Student: How can a binder cover an oily patch of methionine, valine and phenylalanine while satisfying acids on one side and bases on the other? The target is an HPt domain-containing protein from Clostridia, possibly just one domain of it.

Target: MLDEEQMEEFRQMSRENLQAKLTELREDYAEMDEQVTFMLRSTGHHIRGVVRKKHERKLKELEELIQTVEKELQIR

Starting minibinder: NAELQAQIAEVAELAKTKGASSLAARRAYRRAWRYIREQLASGKGISPDEAGELQERLLEIMLDAEEEEQ

Predicted complex (target, then binder):
Amino acid sequence: MLDEEQMEEFRQMSRENLQAKLTELREDYAEMDEQVTFMLRSTGHHIRGVVRKKHERKLKELEELIQTVEKELQIR
Amino acid sequence: NAELQAQIAEVAELAKTKGASSLAARRAYRRAWRYIREQLASGKGISPDEAGELQERLLEIMLDAEEEEQ
């Protein structure tokens, strides 16, 4: 969940810096998502519920950041 | 595997001292993750079950460190 301070930070960034941030966030999301996929598909390992919840929370946080940066870039 | 234990310890130390978001911690994490994948692919040194457990341990270290930063 984004707070007002985070949203104001994005509004203050240049288009070029927002584009770079978006690329970084998309790469972070893909990397984090791949880690669980690899454990499940390649090793057969099922992560424990506590770790799964933390991982899901992180992915949701990244998704929200990506969407916010995407919207900011569209407004401009 | 002494090298693997050293890499996991490095990730934990960097995440604690420099933060999970730091470039150093993230590079160490990616290196350890890759090393485990390579050991598994070689068919020597670790089993699929062991690889998964170690990768979960690495993931938990980074996620826990991020929570402490907030």
């Amino acid at each position: 969940m984004l707070d007002e301070e985070q949203m104001e930070e994005f509004r203050q960034m240049s288009r070029e810096n927002l584009q770079a941030k978006l690329t970084e966030l998309r790469e972070d999301y893909a990397e984090m998502d791949e880690q669980v996929t690899f454990m499940l598909r390649s090793t057969g390992h099922h992560i424990r519920g506590v770790v799964r919840k933390k991982h899901e929370r992180k992915l949701k946080e990244l998704e929200e950041l990506i969407q916010t940066v995407e919207k900011e870039l569209q407004i401009r | 595997n002494a090298e693997l234990q050293a890499q996991i310890a490095e990730v934990a130390e960097l995440a604690k001292t420099k933060g999970a978001s730091s470039l150093a911690a993230r590079r160490a994490y990616r290196r350890a993750w890759r090393y485990i994948r390579e050991q598994l692919a070689s068919g020597k040194g670790i089993s699929p079950d062991e690889a998964g457990e170690l990768q979960e341990r690495l993931l938990e270290i980074m996620l826990d460190a991020e929570e402490e930063e907030q």

Tutor: It needs nonpolar packing bordered by complementary charges. All structures and outcomes here are computed, and none is confirmed by experiment. Edited residues are always the binder's, and the partners they touch are the target's.

Student: Take Gln55→Ser/Leu63→His/Glu67→Ala. Gln55 rests on Phe38 and Met39, Leu63 lies against Lys54, His55 and Lys58, and Glu67 pairs with Lys54 and Arg57.

Tutor: That is a large predicted loss, with no reliable bound arrangement. Giving up packing and salt bridges together probably costs too much.

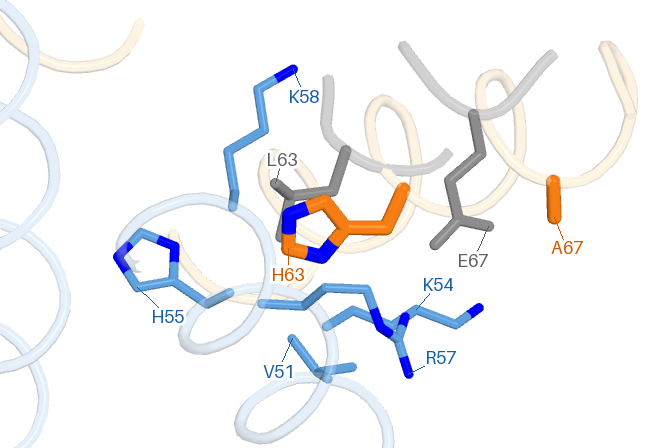
Leu63→His/Glu67→Ala near target Lys54, His55, Arg57 and Lys58, with old side chains gray, new ones orange and target residues blue. Each close-up shows one of several predicted models, with close polar atoms joined by dashes; the text goes by what most predictions agree on, which may be fewer bonds.

Student: What about Pro48→Ala/Glu56→His/Glu66→Tyr? Pro48 touches Thr43, Glu56 hydrogen-bonds to His45 and pairs with Arg48, and Glu66 pairs with Lys58.

Tutor: It is predicted to be neutral, so the start remains the current lead. Both salt bridges go and Ala48 only grazes Thr43. His56 keeps a hydrogen bond to Arg48's backbone and adds packing against Met39, which may compensate.

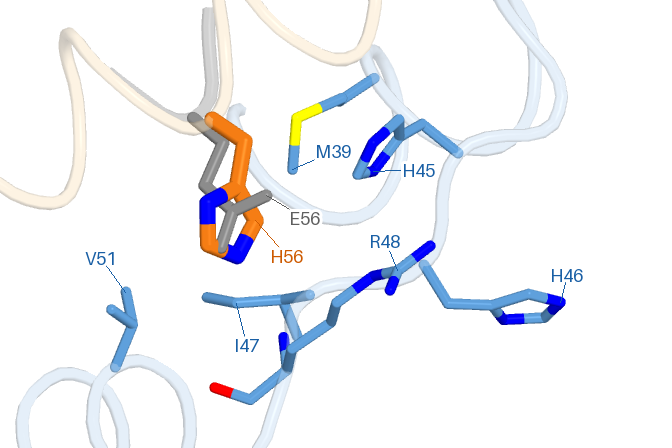
Glu56→His among target Met39, His45, Ile47, Arg48 and Val51.

Student: And Arg26→Tyr/Trp33→His/Gly52→Leu? Arg26 bridges Glu24 and Asp28, Trp33 covers Gln35, Phe38 and Met39, and Gly52 skims Met39, Thr43 and His45.

Tutor: The variant is far inferior by the score and finds no convincing placement. Lost charge pairing, a smaller ring or crowding at 52 could each contribute.

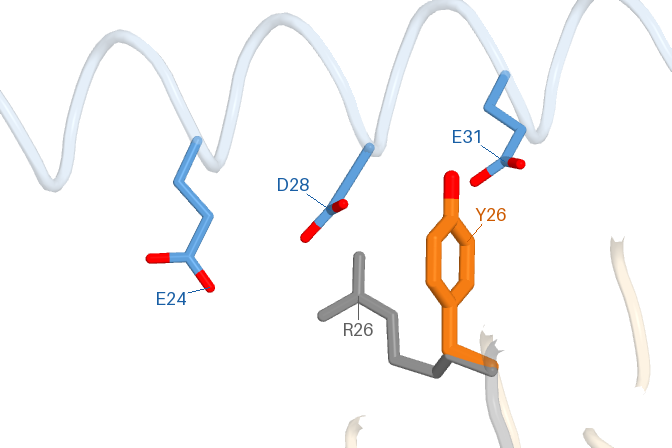
Arg26→Tyr, laid onto the earlier pose, near target Glu24, Asp28 and Glu31.

Student: In Arg30→Trp/Pro48→Phe, aromatics replace a salt bridge to Glu31 and a contact with Thr43.

Tutor: This is predicted to diminish binding. Trp30 lies against Glu31 and Gln35, and Phe48 against Thr43, but packing apparently cannot replace the charge pair.

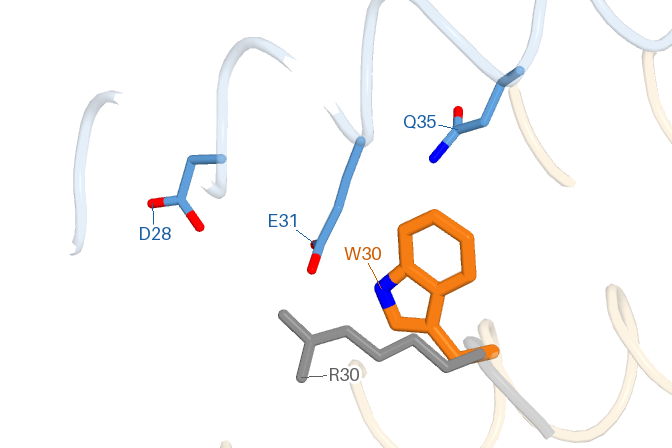
Arg30→Trp beside target Asp28, Glu31 and Gln35.

Student: How does Tyr29→Leu/Asp49→Tyr/Gly52→Asn fare? Tyr29 hydrogen-bonds to Gln35, while the other two brush Thr43.

Tutor: It is predicted to be strongly deleterious, leaving no dependable pose. Position 52 may lack room for a side chain, though that edit is not isolated.

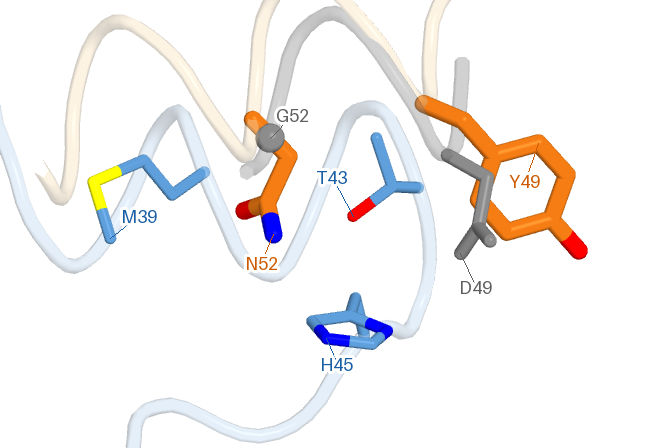
Asp49→Tyr/Gly52→Asn near target Met39, Thr43 and His45.

Student: Arg30→Val/Glu60→Lys changes the salt-bridge partners of target Glu31 and Arg48.

Tutor: A predicted loss follows. Both bridges vanish, as does binder Arg26's bridge to Glu24. Lys60 still touches Val51, but Arg48 probably repels it.

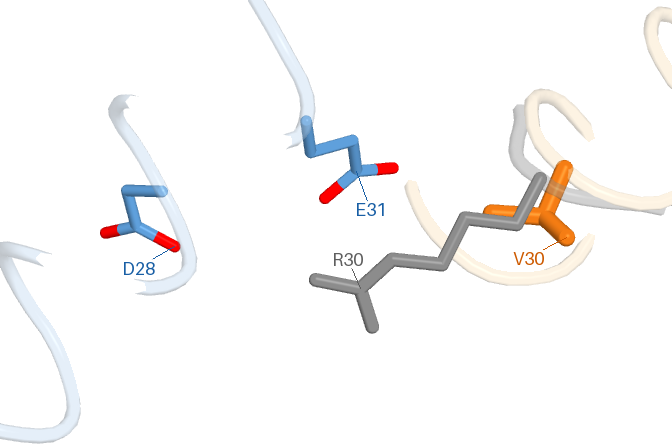
Arg30→Val facing target Asp28 and Glu31.

Student: Consider Arg26→Lys/Arg57→Ser/Glu66→Ser. Arg26 pairs with Glu24 and Asp28, Glu66 with Lys58, and the binder's Arg57 has no lasting partner.

Tutor: This is predicted to boost binding and becomes the current lead. Lys26 keeps both bridges, Ser66 hydrogen-bonds to Lys58, and binder Glu60 gains a bridge to Lys54. That pairing may outweigh some lost packing nearby, but no single edit can take credit.

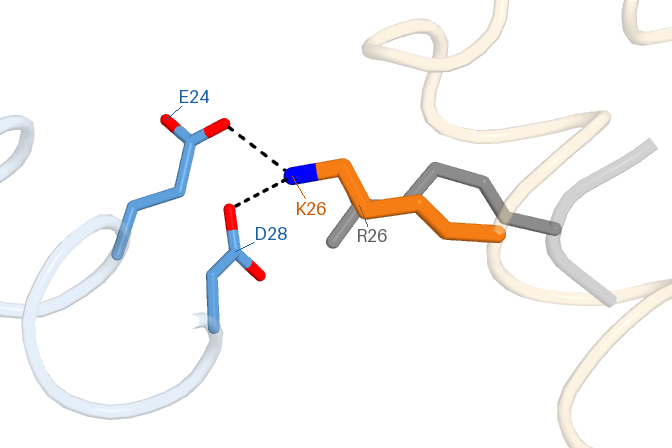
Arg26→Lys with target Glu24 and Asp28.

Student: From there, what of Tyr29→Leu/Ala51→Val/Leu63→Met? Tyr29 bonds to Gln35, Ala51 grazes Thr43, and Leu63 nestles among Met32, Lys54, His55 and Lys58.

Tutor: The predicted loss is large, and the docking becomes uncertain. Methionine may fit leucine's niche poorly, or valine, a weaker helix former than alanine, may disturb the helix.

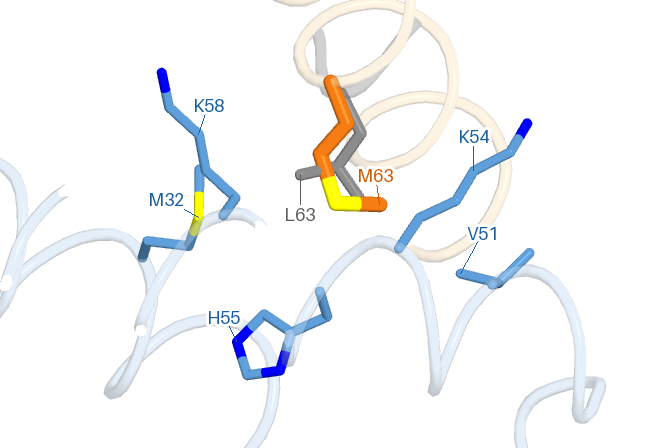
Leu63→Met amid target Met32, Lys54, His55 and Lys58.

Student: Glu56→Leu/Leu63→Tyr/Gln70→Arg alters that niche's occupant, Glu56's links to His45 and Arg48, and Gln70's hydrogen bond to Glu61.

Tutor: It is far inferior by the score, with no trustworthy complex. Leucine's side chain cannot hydrogen-bond to the target loop, and tyrosine may be too bulky at 63.

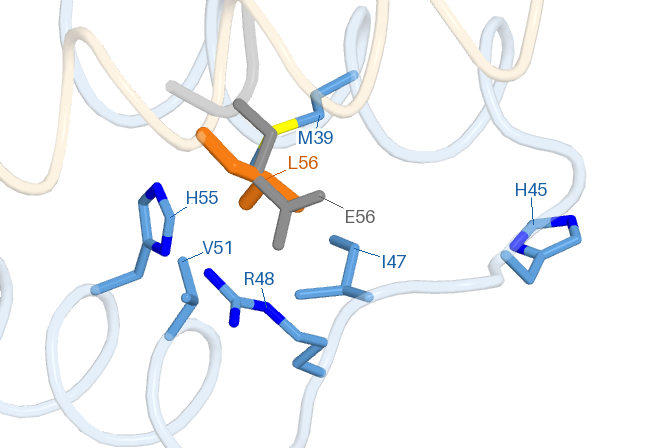
Glu56→Leu by target His45, Ile47, Arg48 and Val51.

Student: And Asp49→Thr/Asp64→Tyr/Glu67→Trp? Asp49 brushes Thr43, Asp64 pairs with Lys54, and Glu67 with Arg57.

Tutor: That is predicted to diminish binding sharply. The rings lean on those basic side chains, but both salt bridges disappear, along with binder Glu60's to Lys54. This patch seems to need charge more than bulk.

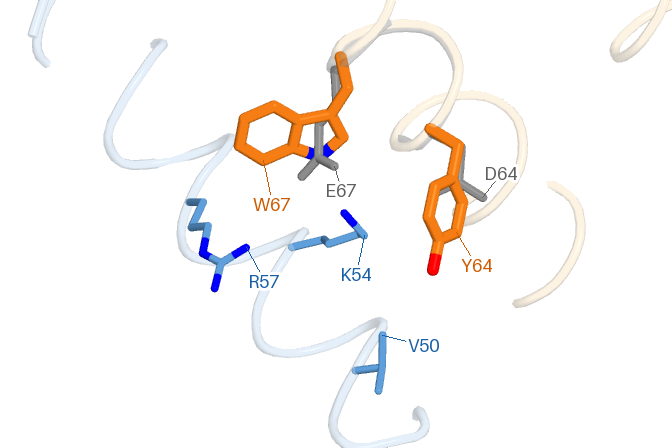
Asp64→Tyr/Glu67→Trp against target Lys54 and Arg57.

Student: What happens with Ser21→Glu/Gly52→Ser/Leu59→Ile? Ser21 just reaches Glu24, Gly52 skims Met39, Thr43 and His45, and Leu59 touches Met32.

Tutor: There is a large predicted loss and no settled pose. Repulsion from Glu24 or crowding at 52 is plausible, and isoleucine's role cannot be separated.

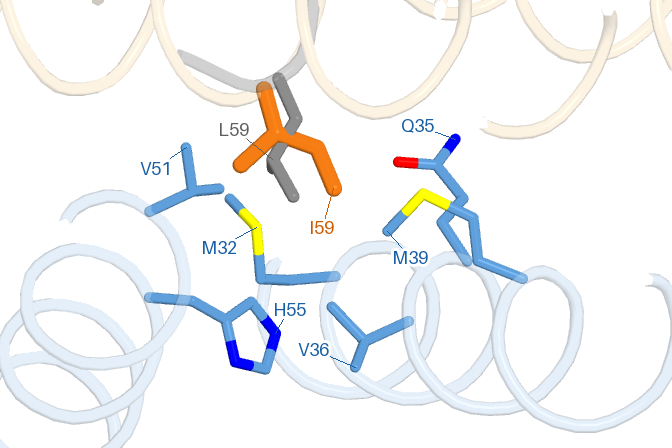
Leu59→Ile near target Met32, Gln35, Val36 and Met39.

Student: Ala51→Glu/Leu63→Met revisits the light contact with Thr43 and the niche beside Met32.

Tutor: The pair is predicted to be highly deleterious, again without reliable docking. Both variants with Met63 fare badly, casting suspicion on it, but both also change binder Ala51.

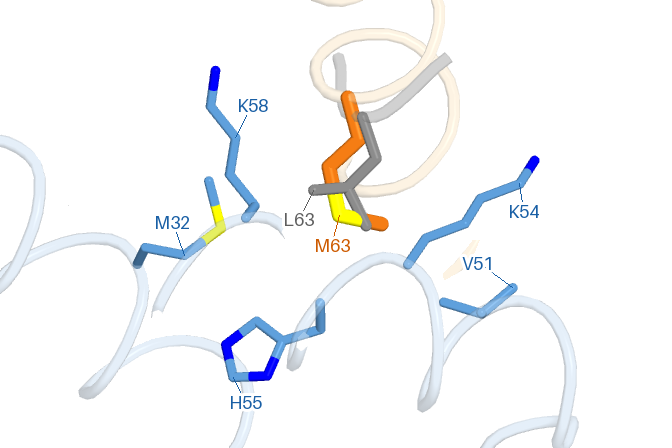
Leu63→Met beside target Met32, Val51, Lys54 and His55.

Student: How about Gln55→Met/Ser66→Glu? Gln55 now touches Met39, and Ser66 bonds to Lys58.

Tutor: It is inferior by the score. Met55 adds contact with Phe38 and Glu66 pairs with Lys58, but binder Glu60 loses its bridge to Lys54, perhaps the more valuable one.

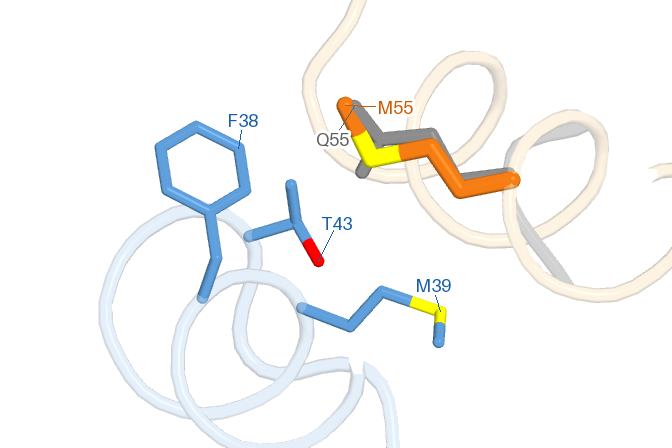
Gln55→Met near target Phe38, Met39 and Thr43.

Student: And Glu53→Val/Gln55→Met, where Glu53 rests against His45 and Gln55 against Met39?

Tutor: A predicted gain makes this the current lead. Val53 hardly reaches His45, while Met55 covers Phe38 and Met39. Methionine plausibly suits that oily surface, although its mixed results show that the accompanying edit matters.

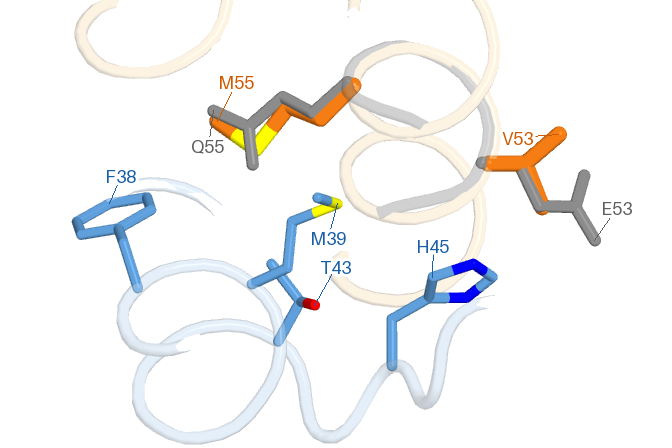
Glu53→Val/Gln55→Met with target Phe38, Met39 and His45.

Student: Take Arg30→Met/Asp64→Tyr/Ser66→Tyr. Arg30 here bridges Asp28 and Glu31, Asp64 pairs with Lys54, and Ser66 bonds to Lys58.

Tutor: This is predicted to be deleterious. The new side chains only pack, against Glu31, Lys54 and Lys58. Binder Glu67 replaces Glu60 in bridging Lys54, apparently too little to offset the lost polar links.

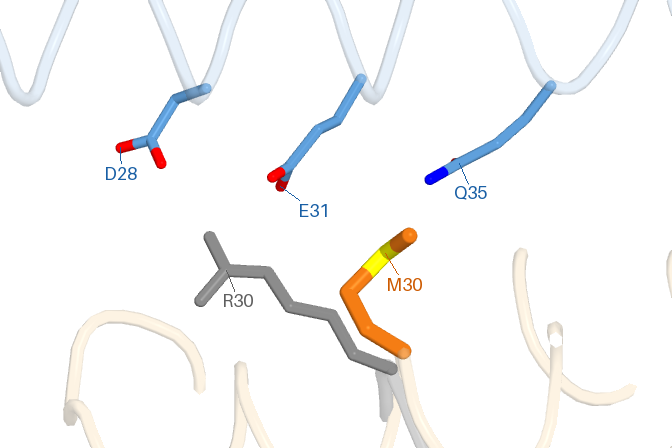
Arg30→Met near target Asp28, Glu31 and Gln35.

Student: What of Tyr29→Asn/Leu59→Tyr/Leu63→Gln? Tyr29 bonds to Gln35, and both leucines touch Met32.

Tutor: The predicted loss is large. Tyr59 reaches Met32, Val51 and His55, even bonding to His55's backbone, but Asn29 and Gln63 scarcely meet the target. Vacating Leu63's niche is a likely cost.

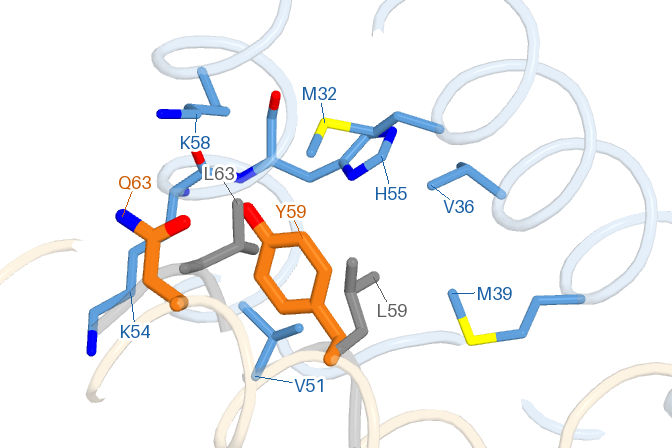
Leu59→Tyr/Leu63→Gln among target Met32, Val51, His55 and Lys58.

Student: And Tyr29→Ser/Trp33→Phe/Leu59→Ile? Tyr29 bonds to Gln35, Trp33 covers Gln35, Phe38 and Met39, and Leu59 touches Met32.

Tutor: It is superior by the score and becomes the current lead. Ser29 loses the hydrogen bond, Phe33 keeps Gln35 and Phe38, and Ile59 settles against Gln35, Val36 and Met39. Smaller neighbors may let isoleucine fit there, unlike in its earlier variant.

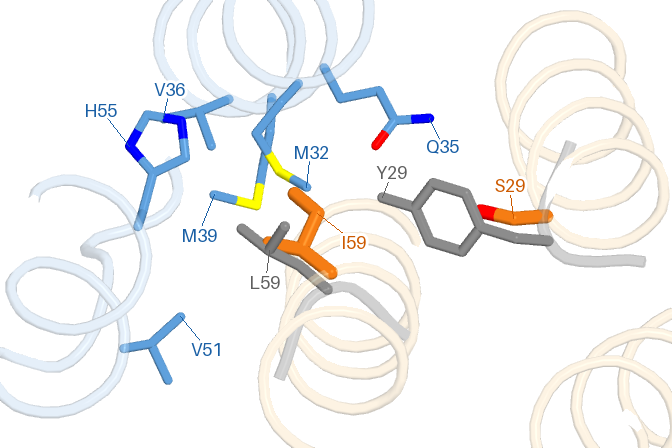
Tyr29→Ser/Leu59→Ile by target Gln35, Val36 and Met39.

Student: Consider Ala51→Pro/Val53→Trp/Glu56→Pro. Ala51 and Val53 graze Thr43 and His45, while Glu56 grips His45, Ile47, Arg48 and Val51.

Tutor: That is predicted to diminish binding greatly, and no credible pose emerges. The prolines probably disrupt the helix, besides removing Glu56's polar links.

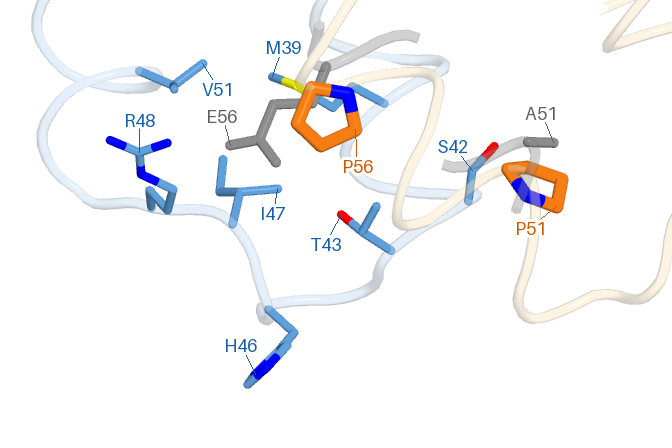
Ala51→Pro/Glu56→Pro near target Thr43, Ile47 and Arg48.

Student: Which design is best overall?

Tutor: The one carrying Arg26→Lys/Arg57→Ser/Glu66→Ser, Glu53→Val/Gln55→Met and Tyr29→Ser/Trp33→Phe/Leu59→Ile. It is far superior to the start by the score, with a confidently predicted interface.

Final design: NAELQAQIAEVAELAKTKGASSLAAKRASRRAFRYIREQLASGKGISPDEAGVLMESLIEIMLDASEEEQ

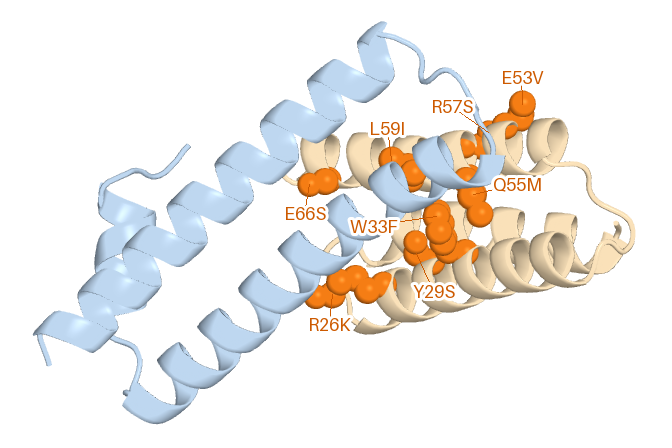
The final complex, with the target pale blue, the binder pale orange and changed side chains as orange spheres.

Student: So what does this target want?

Tutor: The predictions favor a nonpolar center: binder Phe33, Met55 and Ile59 over target Gln35, Val36, Phe38 and Met39, with Leu63 beside Met32 and His55. Around it, they favor basic Lys26 and Arg30 facing target Glu24, Asp28 and Glu31, and acidic Glu56, Glu60, Asp64 and Glu67 facing target Arg48, Lys54 and Arg57. Binder Glu56 also hydrogen-bonds to the target loop, and polar Ser66 and Gln70 to target Lys58 and Glu61.

They disfavor variants that replace binder Leu63 or Arg30, enlarge Ala51 or Gly52, trade the acids at 64 and 67 for rings, reverse the charge at 60, or put prolines within the helix. Since the edits come in groups, each positional preference remains an inference.